# Antibody Fv design review: Carboxydothermus glutaredoxin

Target glutaredoxin: MAKIELFSTPTCPYCRLVRNFLQEKGLNFTDYDITKDLDAFERMFKTTGYTTVPTLIINDKEVIIGLDEERILKAVNES

Starting Fv: VH: DVKLQESGGGLVQPGGSLKLSCAASGFTFSKSMMSWVRQTPEKRLEWVAYIGSSGKLTYYPDTVKGRFTISRDNAKNTLYLQMNSLKEDTAMYYCARNYINEYYGSILDVWGAGTTVTVSS VL: DIQMTQSPSSLSASLGGKVTITCKASQDIYKYLAWYQHKPGKGPRLLIHYSSYLQPGIPSRFSGSGSGRDYSFSISNLEPEDIATYYCLQQRPGFTFGGGTKLEIK

A model of the two together, with the target as the first chain:
Amino acid sequence: MAKIELFSTPTCPYCRLVRNFLQEKGLNFTDYDITKDLDAFERMFKTTGYTTVPTLIINDKEVIIGLDEERILKAVNES
Amino acid sequence: DVKLQESGGGLVQPGGSLKLSCAASGFTFSKSMMSWVRQTPEKRLEWVAYIGSSGKLTYYPDTVKGRFTISRDNAKNTLYLQMNSLKEDTAMYYCARNYINEYYGSILDVWGAGTTVTVSS
Amino acid sequence: DIQMTQSPSSLSASLGGKVTITCKASQDIYKYLAWYQHKPGKGPRLLIHYSSYLQPGIPSRFSGSGSGRDYSFSISNLEPEDIATYYCLQQRPGFTFGGGTKLEIK
């Protein structure tokens, strides 16, 4: 089972698209709101170098910016 | 109204030090990330420092790493840039807010008018 | 490091005309590109973000487009207030600006 972390905001439309995609594929994920969870934001920035949402970290190594369905599925299948 | 005002620029000799300040108003400073960006005499813009909202996370490009220190005082709504071992650092220095845009995250949305630093013998 | 190549470095155009400025990234920046207007004595002003979205309060005669590595910025119906230097900015690890384009109106 792949570990999926989503860094997002409540108002981000592309974050909603990523959530919907993960849910439609039956993938479990942890959803961090970077506007309220400063520790999550710092970990996202420290790990990835990005300050943009949505950002995914899959299995503590694959970093995906935005909605990239092919890369997400590939990373999940390589777990 | 969101406002940023830099101060502390001036003439300094090579090898010298200078500390810039940026006063912020019109927004919740403690919830915003901040950056310093400079414009060289050749009119190029260069990012020189980034600081997270709590002050715990900072980033610098290699050109200034080890010489510049970004810091903030959230109680005073003030951003700082400590510049040491000055050399090819003559520029107009701007502070800028890294605002979290609801669509895609951080963006430099508001800048101050800048303060001039001149490094000259 | 991501390099941004902005072209041209300077422009001269007539009032009411249209100009186009380009920025090319050394690698895909996924539309995380902004355009700024900079006038002497003032801080840069954000015009366009995420390649094509106008910042609130910016006139619709400013536009942006592009994806991948190739991005364009245009000003239609040029006005005297548009005299400025324009910069693109990408936001991947670090922040990289284009070299700037100085616009003059003849």
């Amino acid at each position: 089972m792949a570990k999926i972390e989503l860094f997002s905001t409540p108002t981000c439309p592309y974050c909603r698209l990523v959530r919907n995609f993960l849910q439609e594929k039956g993938l479990n994920f942890t959803d961090y709101d970077i506007t309220k969870d400063l520790d999550a934001f710092e970990r996202m920035f420290k790990t990835t170098g990005y300050t943009t949402v949505p950002t995914l970290i899959i299995n503590d190594k694959e970093v995906i910016i935005g909605l990239d369905e092919e890369r997400i599925l590939k990373a999940v299948n390589e777990s | 109204d969101v406002k940023l005002q830099e101060s502390g620029g001036g003439l300094v000799q090579p090898g010298g030090s200078l500390k810039l300040s940026c006063a912020a108003s019109g927004f919740t400073f403690s919830k915003s990330m901040m950056s310093w960006v400079r414009q060289t005499p050749e009119k190029r813009l260069e990012w020189v420092a980034y600081i997270g909202s709590s002050g715990k996370l900072t980033y610098y490009p290699d050109t200034v790493k080890g010489r510049f220190t970004i810091s903030r005082d959230n109680a005073k709504n003030t951003l700082y840039l400590q510049m040491n071992s000055l050399k090819e650092d003559t520029a107009m220095y701007y502070c800028a807010r890294n605002y979290i845009n609801e669509y895609y995250g951080s963006i430099l949305d508001v800048w101050g008018a800048g303060t001039t630093v001149t490094v000259s013998s | 490091d991501i390099q941004m190549t902005q072209s041209p470095s300077s422009l001269s155009a007539s009032l009411g005309g249209k100009v186009t400025i380009t920025c090319k990234a050394s690698q895909d920046i996924y539309k995380y590109l902004a355009w700024y207007q900079h006038k002497p004595g003032k801080g840069p002003r954000l015009l366009i973000h995420y390649s094509s979205y106008l910042q609130p309060g910016i006139p619709s005669r400013f536009s942006g487009s592009g994806s991948g590595r190739d991005y364009s910025f245009s000003i239609s119906n040029l006005e005297p207030e548009d005299i400025a230097t324009y910069y693109c900015l990408q936001q991947r690890p670090g922040f990289t600006f284009g070299g700037g384009t100085k616009l003059e109106i003849k």

The site spans loop residues Thr9, Thr11, Cys12, Ile34, Thr35, Gly49 through Pro54, Ile65 and Gly66, strand residue Thr55, and helical residues Pro13, Tyr14, Leu38, Phe41, Glu42, Phe45 and Lys46. Binder residues are marked HC (heavy chain) or LC (light chain), and all others belong to the target. Numbering is sequential along each chain.

All structures and binding effects here are computed, not measured. Each candidate is made from, and compared with, the template, meaning the best design so far. The first template is the starting Fv, which has no reliable pose on the target.

## 1. LC Y32N

LC Tyr32, in CDR-L1, has no assignable contacts to begin with. Taken alone, the Y32N variant may well bind more tightly than the template, by prediction, and replaces it. A pose emerges with LC Asn32 resting against Thr52 and hydrogen bonding to it. A small polar side chain probably fits where the ring does not.

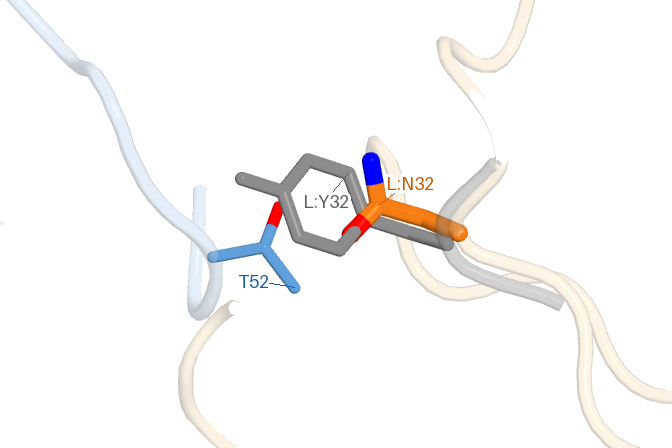
LC Y32N beside Thr52, with the old side chain gray, the new one orange and target residues blue. Here and below, any dashes link polar atoms that lie close in one sampled model; the text counts only contacts that most of the models share.

## 2. HC Y59D

HC Tyr59, in CDR-H2, lies against Phe45. The Y59D variant's computed binding is weaker than the template's. HC Asp59 still reaches Phe45, but a small charged group is probably a poorer partner for that ring than another aromatic.

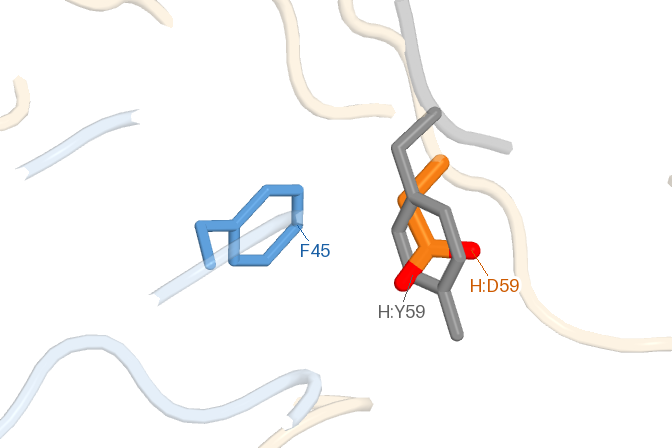
HC Y59D beside Phe45.

## 3. HC G52A, LC Y30R, LC R92L

HC Gly52 grazes Glu42, and LC Tyr30 rests on Ile65. LC Arg92, in CDR-L3, contacts Tyr50 and Ile65 and hydrogen bonds to the Thr52 side chain and the backbone of Thr52, Pro54 and Ile65. In our computational screen, these edits are predicted to weaken binding greatly. No reliable pose remains. Losing the arginine's hydrogen bonds is a plausible cause, though the other edits may contribute.

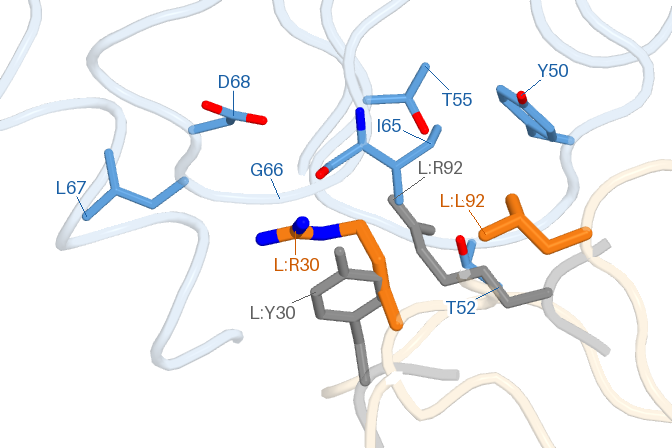
LC R92L and LC Y30R near Tyr50, Thr52 and Ile65.

## 4. HC N101R, HC Y104K, LC Y30W

In CDR-H3, HC Asn101 skims Thr9 and Thr35, while HC Tyr104 leans on Thr52 and forms a backbone hydrogen bond with Val53. LC Tyr30 contacts Ile65. The prediction flags this trio as probably far looser than the template. The model cannot place it confidently, so contacts cannot distinguish the effect of added positive charge from that of added bulk.

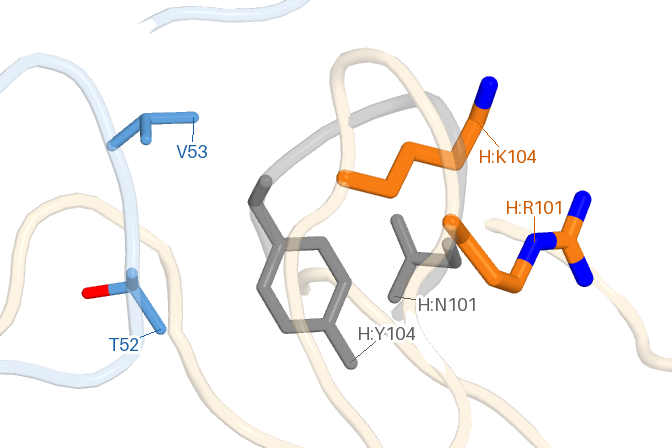
HC Y104K and HC N101R, shown with Thr52 and Val53.

## 5. HC M33R, HC L57Y, HC Y103N

HC Met33, in CDR-H1, meets Leu38 and Phe41. HC Leu57 lies along Glu42 and Lys46, and HC Tyr103 brushes Thr9 and Thr11 through Pro13. The predicted effect on binding is strongly negative. The pose is lost. Putting arginine against a hydrophobic patch could be costly, but that edit is not isolated.

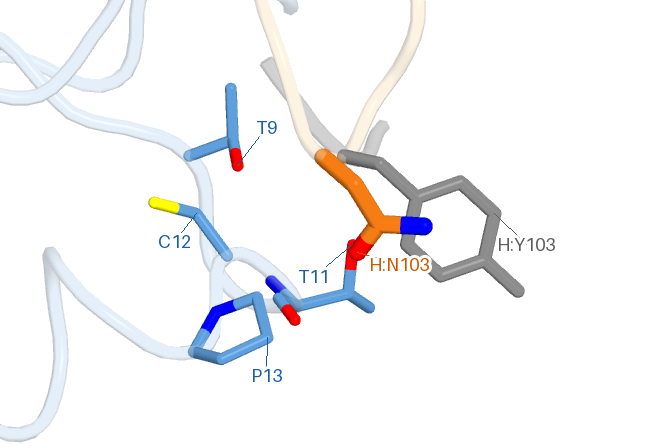
HC Y103N near Thr9, Thr11, Cys12 and Pro13.

## 6. LC Y30N, LC N32L, LC G94N

LC Tyr30 sits on Ile65, LC Asn32 hydrogen bonds to Thr52, and LC Gly94 just reaches Gly49. Judged against the template, the computed effect on binding is a large reduction. No dependable pose results. Leucine cannot make the side-chain bond to Thr52, and asparagine offers Ile65 little nonpolar surface; either might matter.

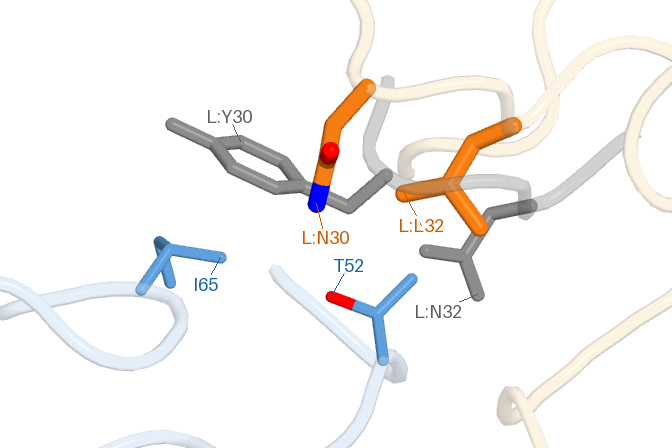
LC N32L and LC Y30N near Thr52 and Ile65.

## 7. HC I100L, HC Y104E, LC Y30T

HC Ile100 nestles against Ile34, Thr35 and Phe41. HC Tyr104 engages Thr52 and Val53, and LC Tyr30 covers Ile65. Taken together, these edits may well give looser binding than the template in the model. HC Leu100 keeps only Phe41, HC Glu104 keeps only the Val53 backbone bond, and LC Thr30 touches Tyr14 instead of Ile65. Thinner packing across these positions is the likely cost.

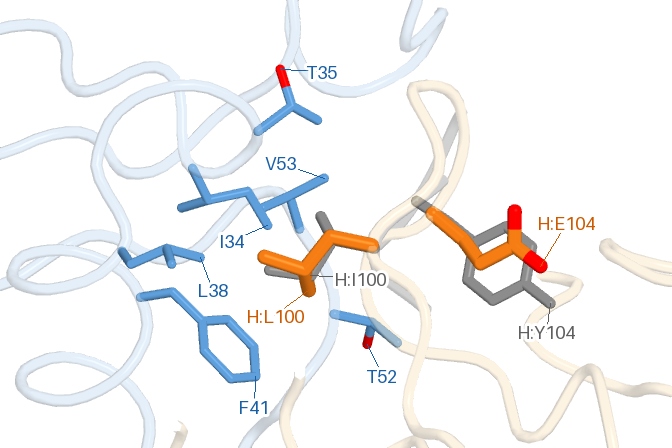
HC I100L and HC Y104E with Ile34, Thr35, Phe41, Thr52 and Val53.

## 8. HC E102D, HC S106L, LC G94Y

HC Glu102 hydrogen bonds through its backbone to Thr9 and Thr11. HC Ser106 touches Phe41 and Thr51, with a backbone bond to the latter, and LC Gly94 grazes Gly49. This candidate's predicted binding is stronger than the template's, and all three edits carry forward.

HC Asp102 and HC Leu106 keep their predecessors' contacts. LC Tyr94 now lies against Phe45 and Gly49, bonding backbone to backbone with Gly49. LC Pro93 also reaches Gly49, and LC Arg92 adds a hydrogen bond to Thr55. Fuller coverage of Phe41 and Phe45 may explain the gain, though no single edit can be credited.

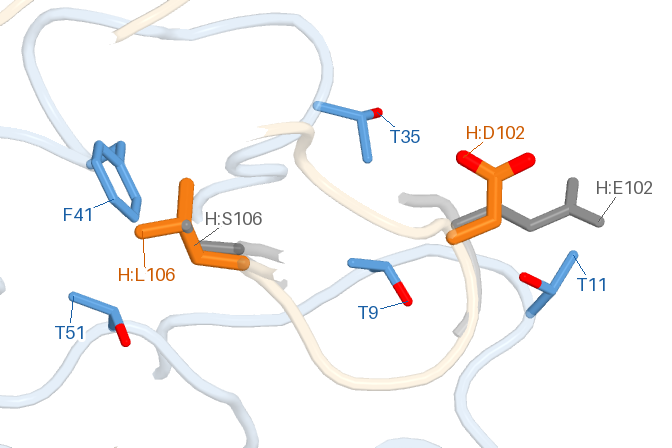
HC E102D and HC S106L with Thr9, Thr11, Phe41 and Thr51.

## 9. HC L57Y

HC Leu57, in CDR-H2, now spans Glu42, Phe45 and Lys46. Our screen predicts that L57Y weakens binding. HC Tyr57 leaves Phe45 and picks up Asp39 and Arg43. HC Ser53 gains a hydrogen bond to Glu42 and HC Lys56 a salt bridge to Asp39. However, HC Ile100 loses Thr35, LC Tyr30 loses Ile65, and LC Arg92 loses its Thr52 backbone bond. In this setting, the ring seems to favor the helix's charged residues at the expense of contacts elsewhere.

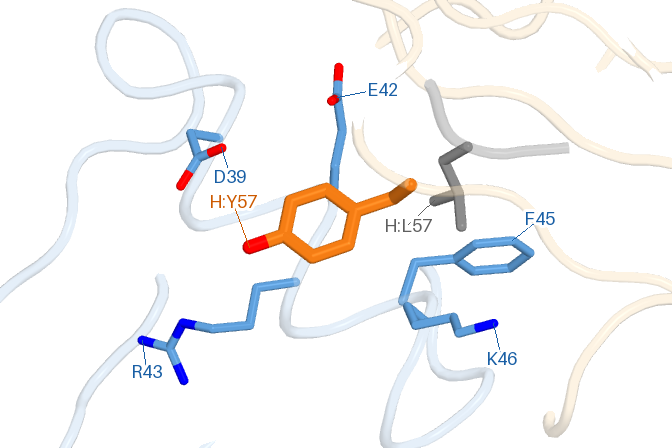
HC L57Y with Asp39, Glu42, Arg43, Phe45 and Lys46.

## 10. LC Y94I

LC Tyr94 covers Phe45 and bonds to the Gly49 backbone. The model flags Y94I as probably looser than the template. LC Ile94 only skims Gly49, and LC Arg92 loses hydrogen bonds to Thr55 and the backbone of Thr52 and Pro54. This single edit suggests that the tyrosine both reaches Phe45 and steadies CDR-L3.

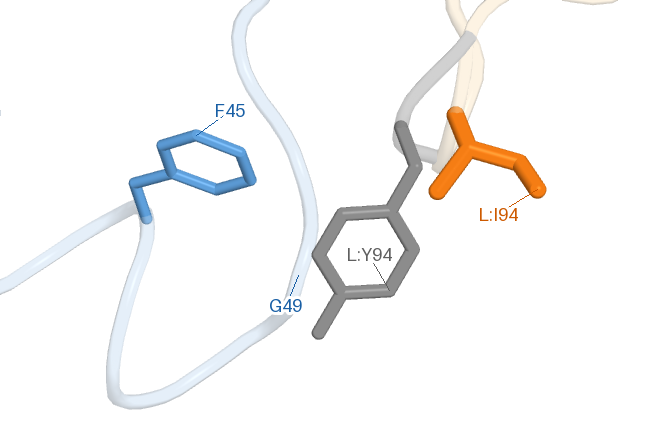
LC Y94I beside Phe45 and Gly49.

## 11. HC I100W

HC Ile100 sits among Ile34, Thr35 and Phe41. The computed effect of I100W on binding is sharply negative. No credible pose survives, probably because the indole is too large for a space that isoleucine fits.

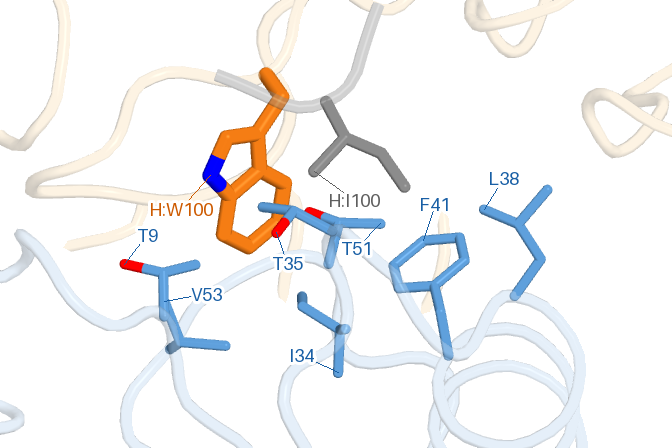
HC I100W near Ile34, Thr35 and Phe41.

## 12. HC S54R, HC D102T, LC N32S

HC Ser54 grazes Glu42, HC Asp102 makes backbone bonds to Thr9 and Thr11, and LC Asn32 hydrogen bonds to Thr52. Judged against the template, the predicted effect is roughly neutral, so the template stays.

HC Arg54 forms salt bridges with Asp39 and Glu42. HC Thr102 keeps the backbone bonds, adds a side-chain bond to Thr11 and touches Thr35. LC Ser32 still bonds to Thr52 but packs less, and LC Arg92 loses its Thr52 backbone bond. Gains and losses may cancel, and exposed salt bridges often add little.

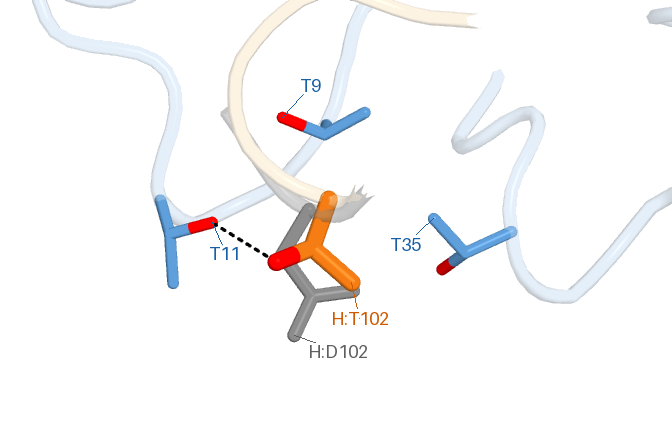
HC D102T with Thr9, Thr11 and Thr35.

## 13. HC S54D, HC L57Y, LC Q91N

HC Ser54 lightly contacts Glu42, HC Leu57 spans Glu42, Phe45 and Lys46, and LC Gln91 hydrogen bonds through its backbone to Thr51. Taken together, these edits may well bind far more tightly in the model, and this candidate becomes the template.

HC Tyr57 holds on to Phe45, unlike in candidate 9, and framework residue HC Trp47 joins it there. LC Tyr30 adds Gly66, and LC Arg92 bonds to the Val53 backbone while releasing Thr55. Yet HC Asp54 sits near the like-charged Glu42, LC Asn91 only brushes Thr51 and Thr52, HC Met33 loses Phe41, and LC Asn32 loses its Thr52 hydrogen bond. Better enclosure of Phe45 may help, but the contacts do not fully explain so large a gain.

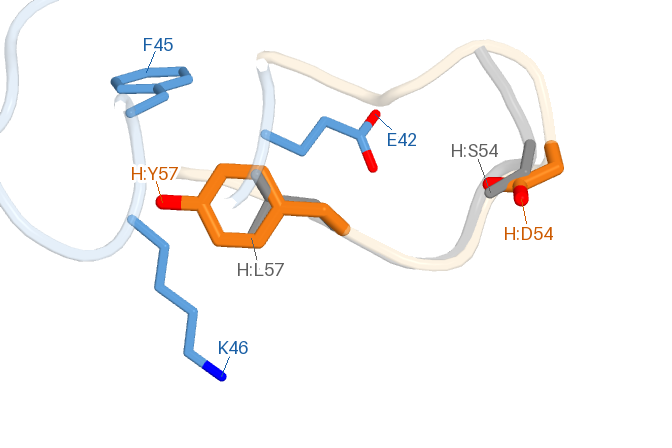
HC L57Y and HC S54D with Glu42, Phe45 and Lys46.

## 14. HC S53A, LC S51A, LC R92L

HC Ser53 skims Leu38 and Glu42, and LC Ser51 has no stable contact. LC Arg92 lies against Tyr50, Thr52 and Ile65, bonding to the Thr52 side chain and the backbone of Thr52, Val53, Pro54 and Ile65. This variant's modelled binding is weaker than the template's.

Neither alanine changes its own contacts. LC Leu92 still meets Tyr50 and Ile65, but a backbone bond with Thr51 replaces the arginine's network, the likeliest source of the loss. HC Ile100 also loses Thr35, and LC Tyr30 loses Gly66.

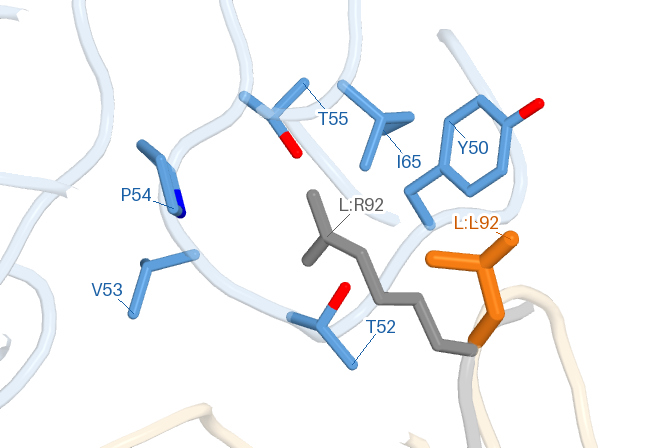
LC R92L with Tyr50, Thr52, Val53, Pro54 and Ile65.

## 15. HC D102E, LC Y30L, LC Y94V

HC Asp102 bonds to Thr9 and Thr11, LC Tyr30 covers Ile65 and Gly66, and LC Tyr94 covers Phe45 and Gly49. Our screen predicts that these edits weaken binding. HC Glu102 keeps the backbone bonds, but LC Leu30 shifts to Tyr14 and LC Val94 makes no lasting contact. LC Arg92 loses its bonds to Thr52 and Val53. Removing the tyrosines probably outweighs gains elsewhere at Phe41, Pro13 and Thr51.

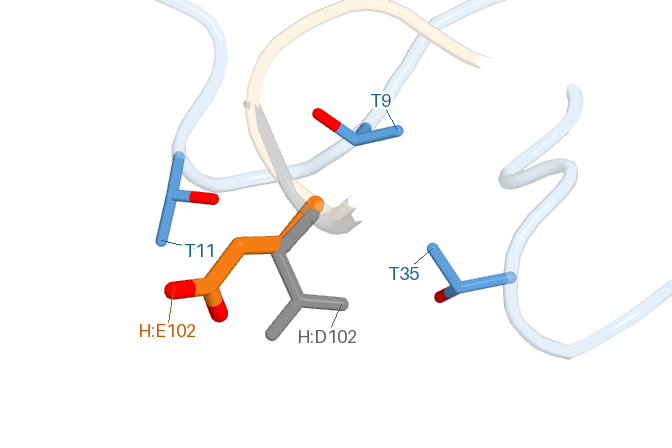
HC D102E with Thr9, Thr11 and Thr35.

## 16. HC Y50K, HC D102F, LC R92K

HC Tyr50 rests on Phe45, HC Asp102 bonds to Thr9 and Thr11, and LC Arg92 holds its hydrogen-bond network. The prediction flags this set as probably much looser than the template.

The pose shifts. HC Lys50 stays on Phe45, but HC Trp47 and HC Tyr57 leave it. HC Phe102 trades its backbone bonds for packing on Ile34, Thr35 and Phe41, while LC Lys92 retains only Tyr50. Positive charge alone seems not to replace arginine's branched hydrogen-bond donors, though the edits are not separated.

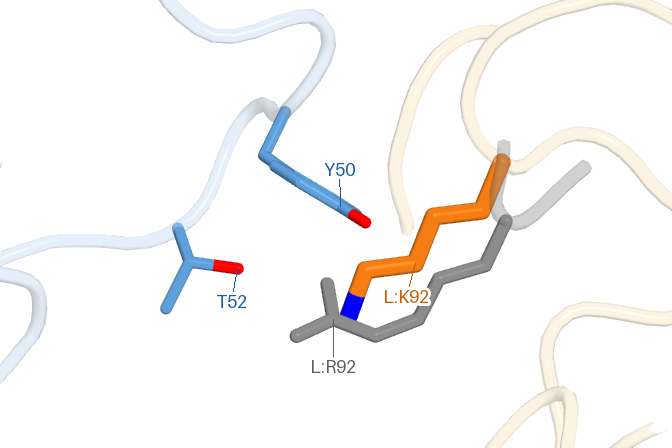
LC R92K with Tyr50 and Thr52.

## 17. HC L106F, LC N32Y, LC Y94F

HC Leu106 contacts Phe41 and Thr51, LC Asn32 rests on Thr52, and LC Tyr94 meets Phe45 and Gly49. The predicted effect on binding is strongly negative. The Fv can no longer be placed reliably. Restoring LC Tyr32 undoes the edit that first gave a pose, making it a natural suspect, although either phenylalanine could contribute.

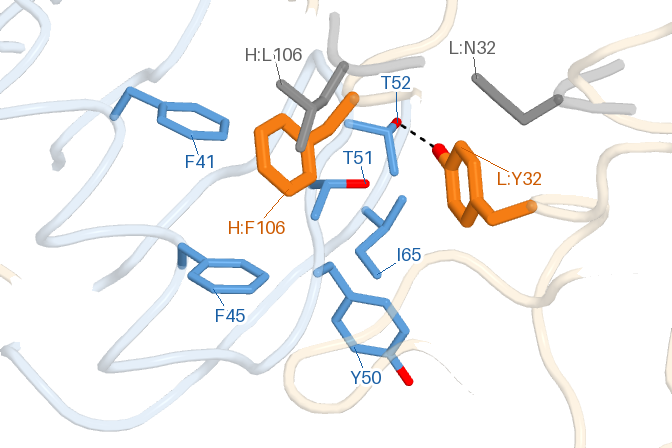
HC L106F and LC N32Y with Phe41, Thr51 and Thr52.

## The best design and what the target favors

Candidate 13 is the best overall, with a confidently modelled interface and far stronger predicted binding than the start. It carries HC S54D, L57Y, E102D and S106L, and LC Y32N, Q91N and G94Y.

Final Fv: VH: DVKLQESGGGLVQPGGSLKLSCAASGFTFSKSMMSWVRQTPEKRLEWVAYIGSDGKYTYYPDTVKGRFTISRDNAKNTLYLQMNSLKEDTAMYYCARNYINDYYGLILDVWGAGTTVTVSS VL: DIQMTQSPSSLSASLGGKVTITCKASQDIYKNLAWYQHKPGKGPRLLIHYSSYLQPGIPSRFSGSGSGRDYSFSISNLEPEDIATYYCLQNRPYFTFGGGTKLEIK

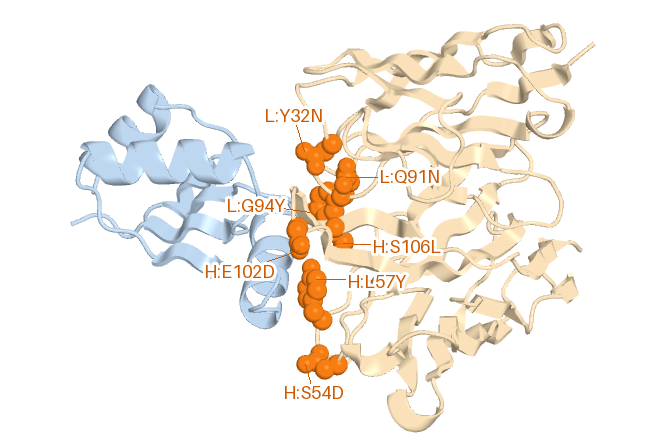
The final complex, with the target pale blue, the binder pale orange and side chains that differ from the start as orange spheres.

The predictions favor aromatic cover for Phe45, supplied by HC Trp47, HC Tyr50, HC Tyr59 and LC Tyr94. HC Tyr57 joins them in the best design but is unfavorable as a lone edit. Around Phe41, they favor medium aliphatic side chains, HC Ile100 and HC Leu106.

The backbone from Thr52 to Pro54 and at Ile65 appears to want arginine at LC 92, supported by a small polar residue at LC 32 and tyrosine at LC 30. CDR-H3 adds backbone bonds from HC 102 to Thr9 and Thr11, HC 104 to Val53 and HC 106 to Thr51. Aspartate, glutamate and threonine all preserve those at HC 102.

The predictions argue against tryptophan at HC 100, tyrosine at LC 32, aspartate at HC 59 and branched aliphatics at LC 94. Every candidate replacing LC Arg92 or LC Tyr30 also fares worse, though always alongside other edits. Added salt bridges to Asp39 and Glu42 accompany no predicted gain, so packing and backbone hydrogen bonds look like the better priorities.